Biochemist: How does an antibody grip a site that mixes acidic helical surface, exposed loop backbone, arginines and nonpolar patches? The target is an archaeal polymerase nucleotidyl transferase domain-containing protein.

Target sequence: MEIIERRKKERTRIIEEAREWVSTLGFRLTVILIGSYARGDFNLWSDVDILLVSDVFQGNPLNRLKMVNPPPGYEVIPVNTYEFLENMRKKNVLIQEASKHGIILRDDLNLAKHLKKTEEQ

Starting antibody Fv: VH: QVQLVQSGAEVKKPGASVKVSCKAFGYTFTKPAIHWVRQAPGQGLEWVGWILPRNGGTRYAQKFQGRVTMTRDTSISTAYMELSRLRSDDTAVYYCARYNTGTNGEGIDYWGQGTMVTVSS VL: DIQMTQSPSSVSASVGDRVTIACQASQSISDYLNWYQQRPGKAPQLLIYKASNLQSGVPSRFSGSGSGTDFTLTINSLQPEDFATYYCQQSISYPWTFGGGTKLEIK

Predicted starting complex, target first:
């Protein structure tokens, strides 16, 4: 009981901190928490895994990461809308995880409806 | 309504430090980032950095790295900016400001009244 | 860092005039450009966000346009309260940078 409550509080804290960090980015985003914190099976060594969707992300992955500069302990996957939708059509494992366990932190691009549609199918 | 109220003007000698306060009213202090922007007399605006009030996370413009420290006290809804090793070219009005990422707007929507810091021998 | 260049640095105009102010970014910023108005002795105020969207409470005589590197602010039918300094600002990357300002003076 006490351990379960501490884990719920820790997960909630991480979600709120992620949401607030994302709010410092000055461009439109859809942001999905994925990985162990989204599933609830995290440990002390788990990264905060975040899928970032924005059309500012063009070109190679290094240039995209320079625009974001995530805090320590964050693993960020910056994709554009086309890549996100294409990976959804291809049933990419990452997008399937996002549909099943993902937590929407921000949805400026109105992409959450697509995750719900994938889940129904 | 939303208001940011800053501490009063300060006169300092080169090499000293200054700490400017910014008290927030009319909104949930812990959610939006607080930005600091300065304006030298007769000059334009310069971004100094931001603080996330909930966890104290910060980001500074490179030119201030190592001289600026941003802190907050959430119990009194107050953010602080301390600038050390002051030089005459640090003479400026220092503004605190709130960044909004809501659905009805995006940008620095509320500014404090400014704090004049004068650095002279 | 992304340099923002405003022109002109100042403009004189009369009440009722139409004024345009230009802002140029040193690299593409898409539409992530904001405009601020600063009246003498006051803090700046957000006027337009994302190149063309009016902040709540801003009169419709203000409009913004542009994308990429070239942006304009247009003020139709100037009013006495519009005599101020205007700044553009990019929000796509840190450090956030501002233009040098355009002072709009009464003729």
């Amino acid at each position: 009981m006490e351990i379960i409550e501490r884990r719920k509080k820790e997960r909630t804290r991480i979600i709120e901190e992620a949401r607030e960090w994302v709010s410092t980015l000055g461009f439109r985003l859809t942001v999905i928490l994925i990985g162990s914190y989204a599933r609830g099976d995290f440990n002390l060594w788990s990264d905060v895994d975040i899928l970032l969707v924005s059309d500012v992300f063009q070109g190679n992955p290094l240039n995209r990461l320079k625009m974001v500069n995530p805090p320590p302990g964050y693993e960020v996957i910056p994709v554009n809308t086309y890549e996100f939708l294409e990976n959804m059509r291809k049933k990419n494992v990452l997008i399937q995880e996002a549909s099943k366990h993902g937590i929407i932190l921000r949805d400026d691009l109105n992409l959450a409806k697509h995750l719900k549609k994938t889940e129904e199918q | 309504q939303v208001q940011l109220v800053q501490s009063g003007a300060e006169v300092k000698k080169p090499g000293a430090s200054v700490k400017v306060s910014c008290k927030a009213f009319g909104y949930t202090f812990t959610k939006p980032a607080i930005h600091w922007v300065r304006q030298a007399p007769g000059q334009g605006l310069e971004w100094v950095g931001w603080i996330l009030p909930r966890n104290g996370g910060t980001r500074y413009a490179q030119k201030f790295q190592g001289r600026v420290t941003m802190t907050r006290d959430t119990s009194i809804s107050t953010a602080y900016m301390e600038l050390s090793r002051l030089r005459s070219d640090d003479t400026a009005v220092y503004y605190c400001a709130r960044y909004n990422t809501g659905t009805n707007g995006e940008g620095i929507d509320y500014w404090g009244q400014g704090t004049m810091v004068t650095v002279s021998s | 860092d992304i340099q923002m260049t405003q022109s002109p640095s100042s403009v004189s105009a009369s009440v009722g005039d139409r004024v345009t102010i230009a802002c140029q970014a040193s690299q593409s910023i898409s539409d992530y450009l904001n405009w601020y108005q600063q009246r003498p002795g006051k803090a700046p105020q957000l006027l337009i966000y994302k190149a063309s969207n009016l902040q709540s409470g801003v009169p419709s005589r203000f409009s913004g346009s542009g994308s990429g590197t070239d942006f304009t602010l247009t003020i139709n039918s100037l009013q006495p309260e519009d005599f101020a300094t205007y700044y553009c600002q990019q929000s796509i990357s840190y450090p956030w940078t501002f233009g040098g300002g355009t002072k709009l003076e009464i003729k």

Structural biologist: It has to balance charge, shape and hydrogen bonding. All the structures and outcomes here are computed predictions, not measurements. Numbering is sequential along each chain, and every round builds on the running best.

Biochemist: What happens with phenylalanine in place of heavy-chain Leu52?

Structural biologist: Predicted binding is greatly reduced. Leucine, in CDR-H2, rests against target Glu20, Trp21 and Thr24. The variant cannot be placed reliably, so I can only infer that the larger, rigid ring fits this helix poorly.

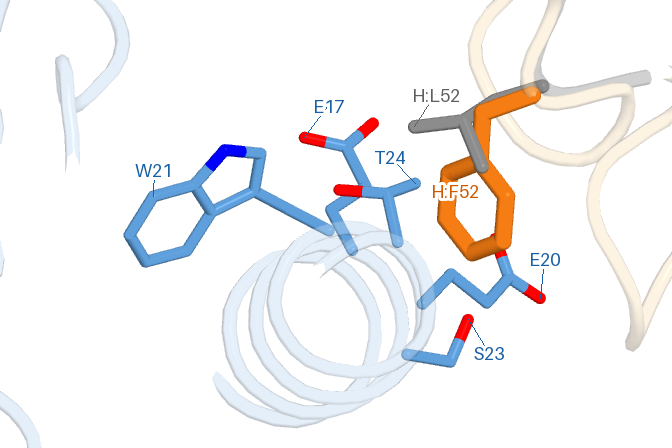
Phenylalanine (orange) in place of heavy-chain Leu52 (gray), overlaid on the earlier pose, with target Glu20, Trp21 and Thr24 in blue. Dashes in these pictures mark polar contacts in a single prediction; some don't hold up in repeat predictions, and the text doesn't count them.

Biochemist: And glycine in place of heavy-chain Pro32?

Structural biologist: It comes out far ahead in the prediction and becomes the running best. This CDR-H1 proline has no consistent target contact, and glycine only grazes target Glu20 and Ser23. However, heavy-chain Ala33 gains a backbone hydrogen bond to target Ser23. Heavy-chain Arg54 trades its salt bridge and packing with target Glu20 for a backbone hydrogen bond, and reaches target Glu17. Removing proline's ring probably lets the neighbouring residues settle against the helix.

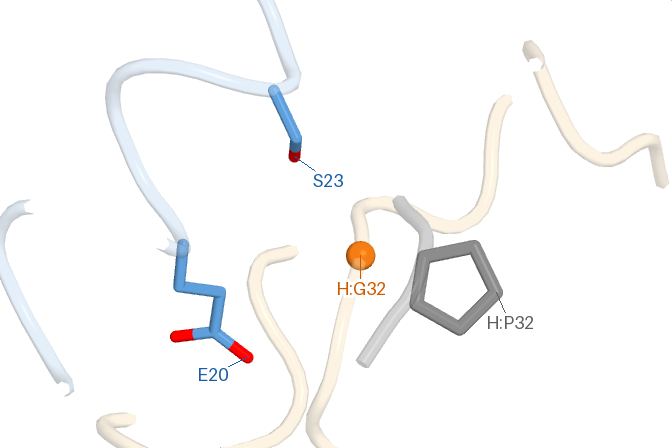
Glycine in place of heavy-chain Pro32, with target Glu20 and Ser23.

Biochemist: What about isoleucine in place of heavy-chain Leu52?

Structural biologist: That is predicted to be neutral, so leucine stays. Isoleucine keeps the contacts with target Glu20 and Trp21 and adds Thr24. Hydrogen bonds rearrange elsewhere, and heavy-chain Tyr99 loses its bond to target Gly26. An aliphatic side chain of this size seems sufficient.

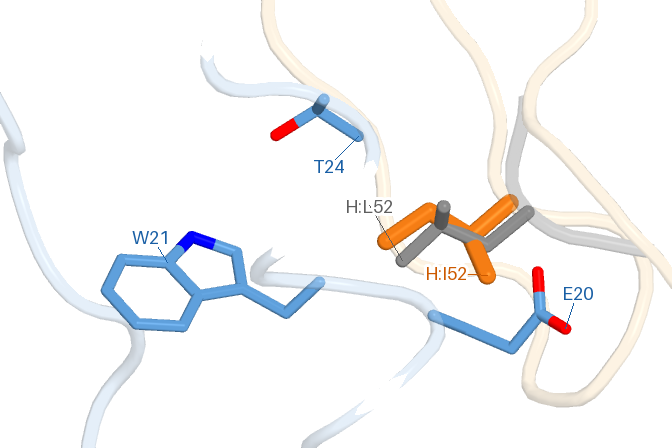
Isoleucine in place of heavy-chain Leu52, with target Glu20, Trp21 and Thr24.

Biochemist: Glutamine in place of heavy-chain Trp50?

Structural biologist: The change is predicted to be strongly deleterious. This CDR-H2 tryptophan lies against target Thr24, whereas the glutamine variant has no dependable bound arrangement. A flexible amide is probably a poor substitute for the broad indole face.

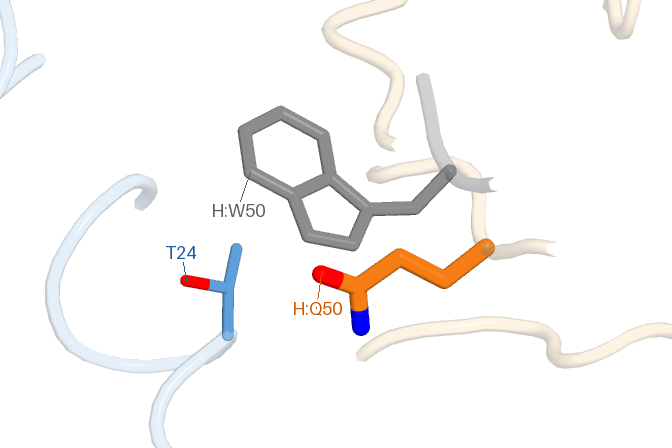
Glutamine in place of heavy-chain Trp50, with target Thr24.

Biochemist: How does alanine in place of heavy-chain Tyr99 fare?

Structural biologist: It is a much poorer predicted binder. Tyrosine, in CDR-H3, covers target Gly26 and hydrogen-bonds to its backbone. Alanine makes no lasting contact, the antibody shifts, and heavy-chain Lys31 loses its salt bridge to target Glu16. Glycine leaves backbone accessible, but alanine appears too short to reach it.

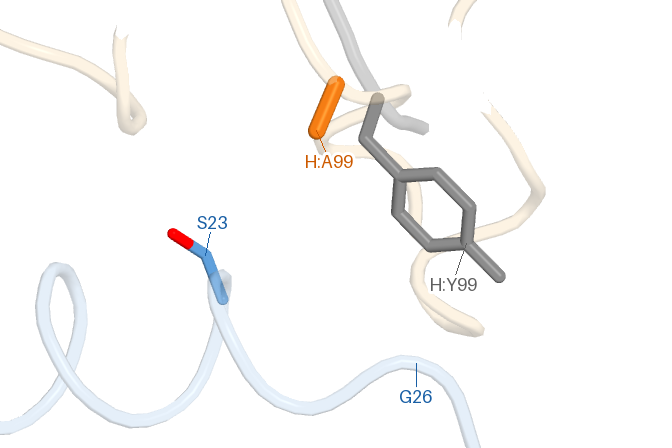
Alanine in place of heavy-chain Tyr99, with target Ser23 and Gly26.

Biochemist: And serine in place of heavy-chain Tyr99?

Structural biologist: This also falls far behind in the prediction, without a trustworthy placement. Serine has a hydroxyl but no ring to lay over target Gly26. Since the isoleucine round loses tyrosine's hydrogen bond without penalty, the ring's bulk may matter more than that bond.

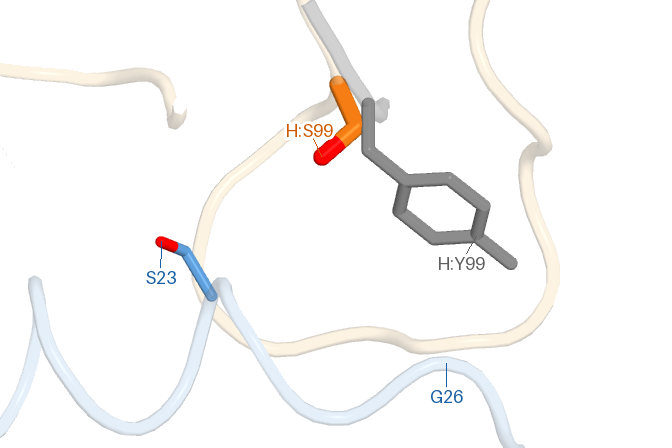
Serine in place of heavy-chain Tyr99, overlaid on the earlier pose, with target Ser23 and Gly26.

Biochemist: What about glutamine in place of heavy-chain Arg59, together with arginine in place of light-chain Tyr94?

Structural biologist: The pair is predicted to weaken binding. In CDR-H2, Arg59 leans on target Asn69, which glutamine only brushes. In CDR-L3, Tyr94 sits against target Thr24 and hydrogen-bonds to its backbone; arginine still bonds to that threonine but lacks the packing. Either loss of packing could be responsible.

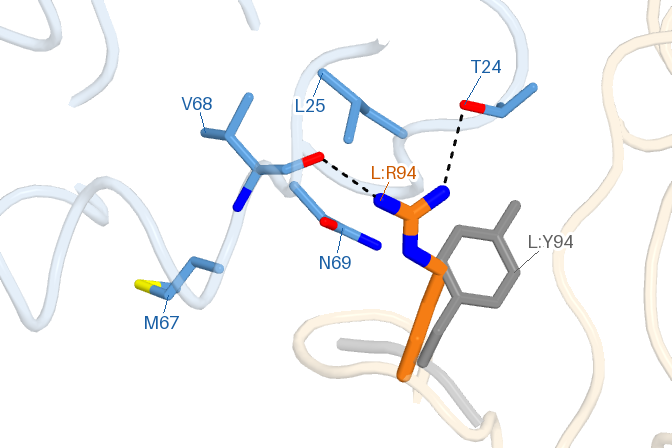
Arginine in place of light-chain Tyr94, with target Thr24, Leu25 and Asn69.

Biochemist: Histidine in place of heavy-chain Arg54?

Structural biologist: Predicted binding is sharply reduced. This CDR-H2 arginine runs along target Glu16 and Glu17 and makes a backbone hydrogen bond with target Glu20. Histidine is shorter and mostly uncharged, which may suit that acidic stretch poorly, although the variant's placement is too uncertain to show new contacts.

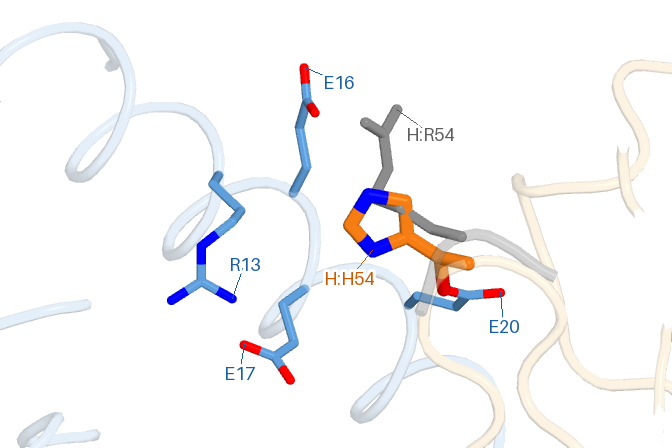
Histidine in place of heavy-chain Arg54, with target Glu16, Glu17 and Glu20.

Biochemist: Take glutamate in place of heavy-chain Lys31, plus leucine in place of heavy-chain Trp50.

Structural biologist: Together they are predicted to be highly deleterious, and no convincing complex emerges. Lysine, in CDR-H1, forms a salt bridge with target Glu16, which glutamate would probably repel. Leucine also offers target Thr24 less surface than tryptophan does. This round cannot separate the two effects.

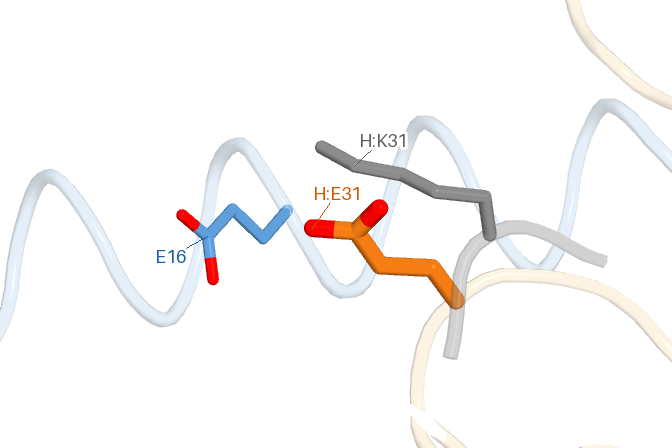
Glutamate in place of heavy-chain Lys31, with target Glu16.

Biochemist: What does leucine in place of heavy-chain Ala33 do?

Structural biologist: It comes out behind in the prediction. Alanine's backbone hydrogen bond to target Ser23 gives way to leucine packing against target Thr24. The antibody moves, parting heavy-chain Leu52 from target Trp21 and heavy-chain Arg54 from target Glu16. Extra bulk in CDR-H1 seems to displace its neighbours.

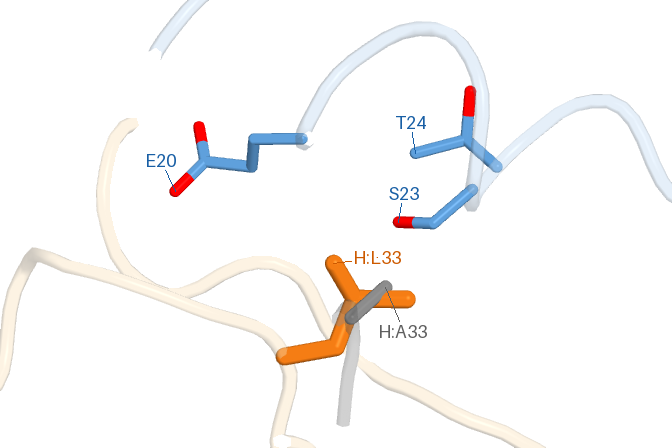
Leucine in place of heavy-chain Ala33, with target Glu20, Ser23 and Thr24.

Biochemist: Asparagine in place of heavy-chain Glu106?

Structural biologist: Predicted binding is essentially unchanged, so the running best still carries only the glycine change. This CDR-H3 glutamate sits near the similarly charged target Asp108. Asparagine removes that pairing but only skims target Gly26 and Phe27. Removing the charge alone apparently offers little.

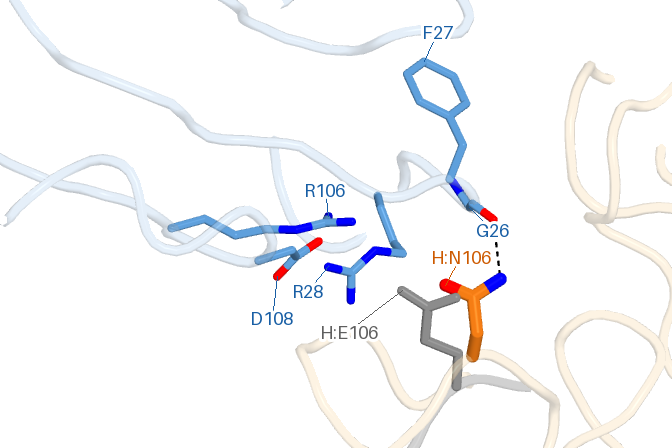
Asparagine in place of heavy-chain Glu106, with target Gly26, Phe27 and Asp108.

Biochemist: And methionine in place of light-chain Ile92?

Structural biologist: It comes out about level in the prediction, and isoleucine stays. Both side chains reach from CDR-L3 to target Val56 and Met67, suggesting that this nonpolar patch accepts either shape.

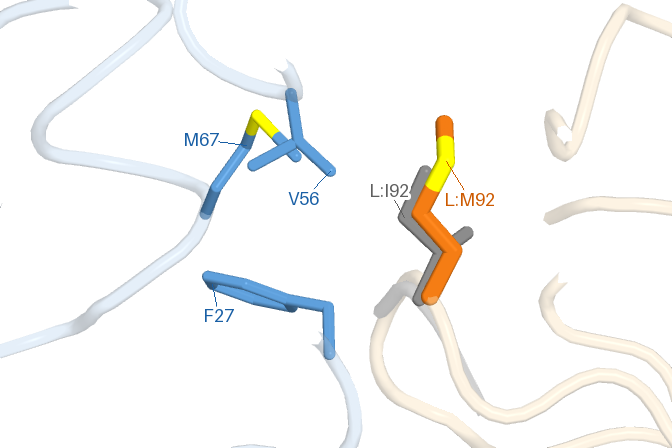
Methionine in place of light-chain Ile92, with target Phe27, Val56 and Met67.

Biochemist: How about methionine in place of light-chain Lys50?

Structural biologist: That is predicted to strengthen binding, and it joins the running best. Lysine, in CDR-L2, lies against target Arg28, bringing two positive charges together. Methionine keeps the contact without the charge, which plausibly explains the gain. Elsewhere, heavy-chain Glu106 gains a salt bridge to target Arg106, while heavy-chain Lys31 loses its salt bridge and heavy-chain Ala33 its hydrogen bond.

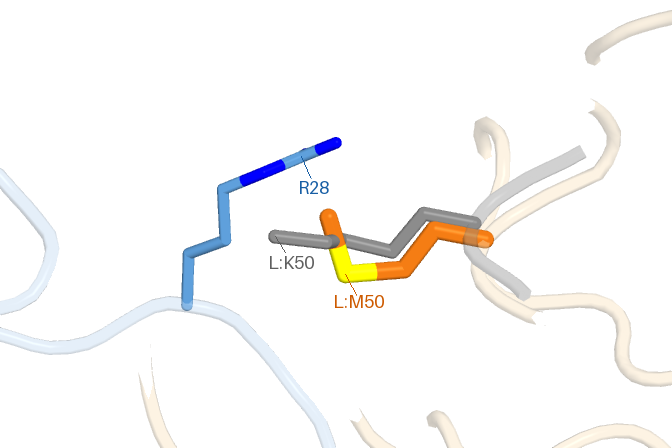
Methionine in place of light-chain Lys50, with target Arg28.

Biochemist: What of methionine in place of heavy-chain Trp50, with leucine in place of heavy-chain Arg54?

Structural biologist: That variant is a far poorer predicted binder. Methionine still meets target Thr24, and leucine lies along target Glu16, Glu17 and Glu20, but heavy-chain Arg59, Tyr99 and Thr101 each lose packing. The missing indole, the missing positive charge beside the glutamates, or both may be responsible.

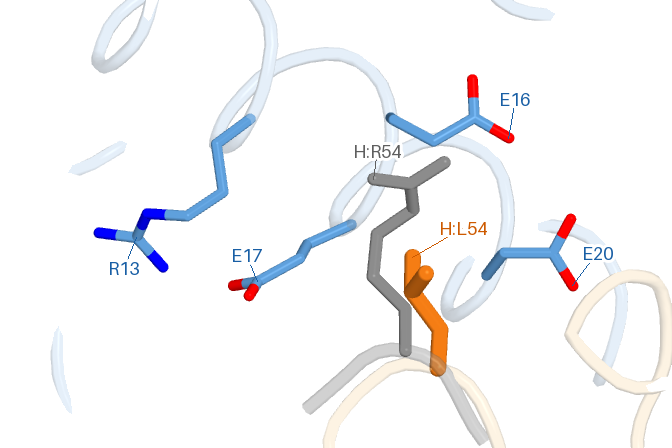
Leucine in place of heavy-chain Arg54, with target Glu16, Glu17 and Glu20.

Biochemist: And leucine in place of both heavy-chain Glu106 and light-chain Ser93?

Structural biologist: Predicted binding is improved, and both enter the running best. The heavy-chain leucine gives up glutamate's salt bridge to target Arg106, avoids the like charge of target Asp108, and nestles against target Phe27 and Arg28. In CDR-L3, where serine has no stable contact, leucine reaches target Met67. Light-chain Asp31 loses a salt bridge to target Arg28, while heavy-chain Ala33 regains its hydrogen bond. Added nonpolar packing probably outweighs the lost salt bridges, though neither change can be credited alone.

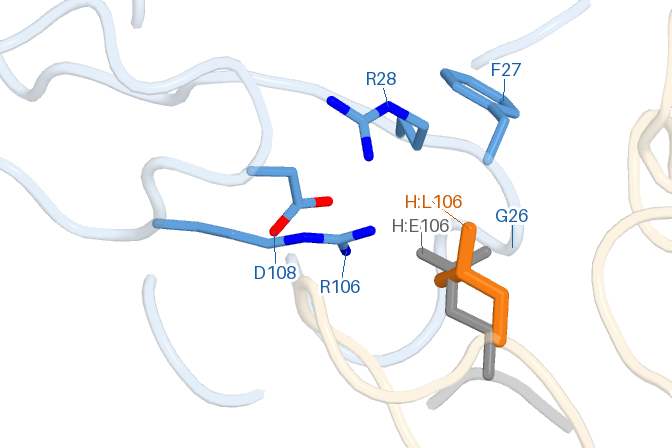
Leucine in place of heavy-chain Glu106, with target Phe27, Arg28, Arg106 and Asp108.

Biochemist: On this background, what does leucine in place of heavy-chain Ala33 do?

Structural biologist: It is predicted to weaken binding greatly. Leucine again exchanges the hydrogen bond to target Ser23 for contact with target Thr24, and heavy-chain Leu52 again loses target Trp21. Heavy-chain Arg54 gains a salt bridge to target Glu20 but loses its backbone bond there. Other rounds tolerate losing the serine bond, so crowding seems the likelier cause.

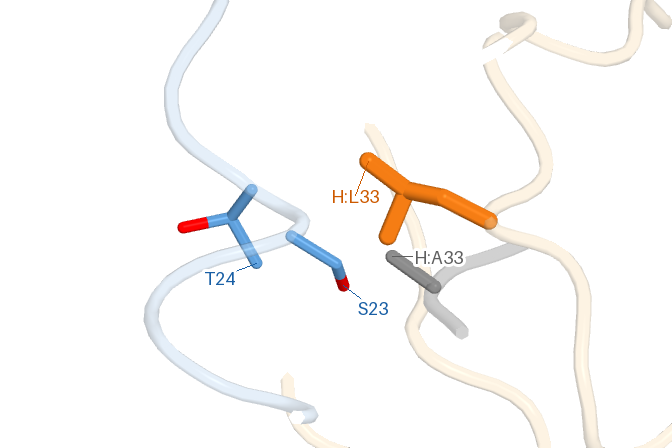
Leucine in place of heavy-chain Ala33, with target Ser23 and Thr24.

Biochemist: Which design is best overall?

Structural biologist: The one with glycine in place of heavy-chain Pro32, methionine in place of light-chain Lys50, and leucine in place of both heavy-chain Glu106 and light-chain Ser93. It is a far better predicted binder than the start, with a confidently modelled interface.

Its sequence: VH: QVQLVQSGAEVKKPGASVKVSCKAFGYTFTKGAIHWVRQAPGQGLEWVGWILPRNGGTRYAQKFQGRVTMTRDTSISTAYMELSRLRSDDTAVYYCARYNTGTNGLGIDYWGQGTMVTVSS VL: DIQMTQSPSSVSASVGDRVTIACQASQSISDYLNWYQQRPGKAPQLLIYMASNLQSGVPSRFSGSGSGTDFTLTINSLQPEDFATYYCQQSILYPWTFGGGTKLEIK

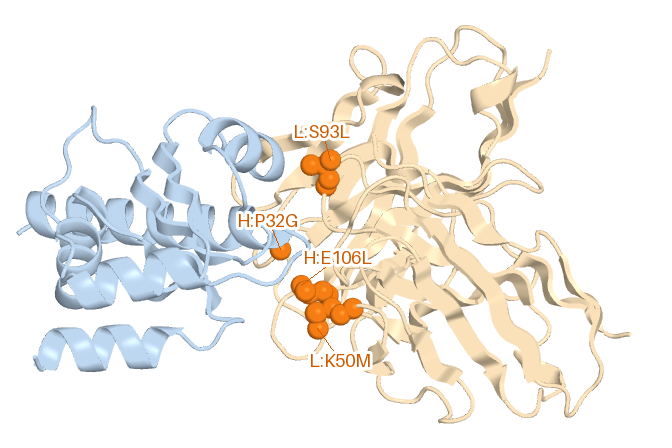
The whole final complex, with the target pale blue, the antibody pale orange and side chains that differ from the start as orange spheres.

Biochemist: So what does this target want from a binder?

Structural biologist: Along the target helix from Glu16 to Thr24, the predictions favor heavy-chain arginine at 54 beside the glutamates, leucine or isoleucine at 52, tryptophan at 50, and small residues at 32 and 33. Along the target backbone from Thr24 to Arg28, they favor tyrosine at heavy-chain 99 and, less certainly, light-chain 94. Light-chain Tyr32 and Ser91 also hydrogen-bond there, though no round varies them.

Around target Phe27, Arg28, Val56 and Met67, they favor nonpolar side chains: methionine at light-chain 50, isoleucine or methionine at light-chain 92, and the leucine pair at heavy-chain 106 and light-chain 93. They argue against a positive charge beside target Arg28, extra bulk at heavy-chain 33 or 52, and giving up the aromatic rings at heavy-chain 50 and 99 or the arginine at heavy-chain 54.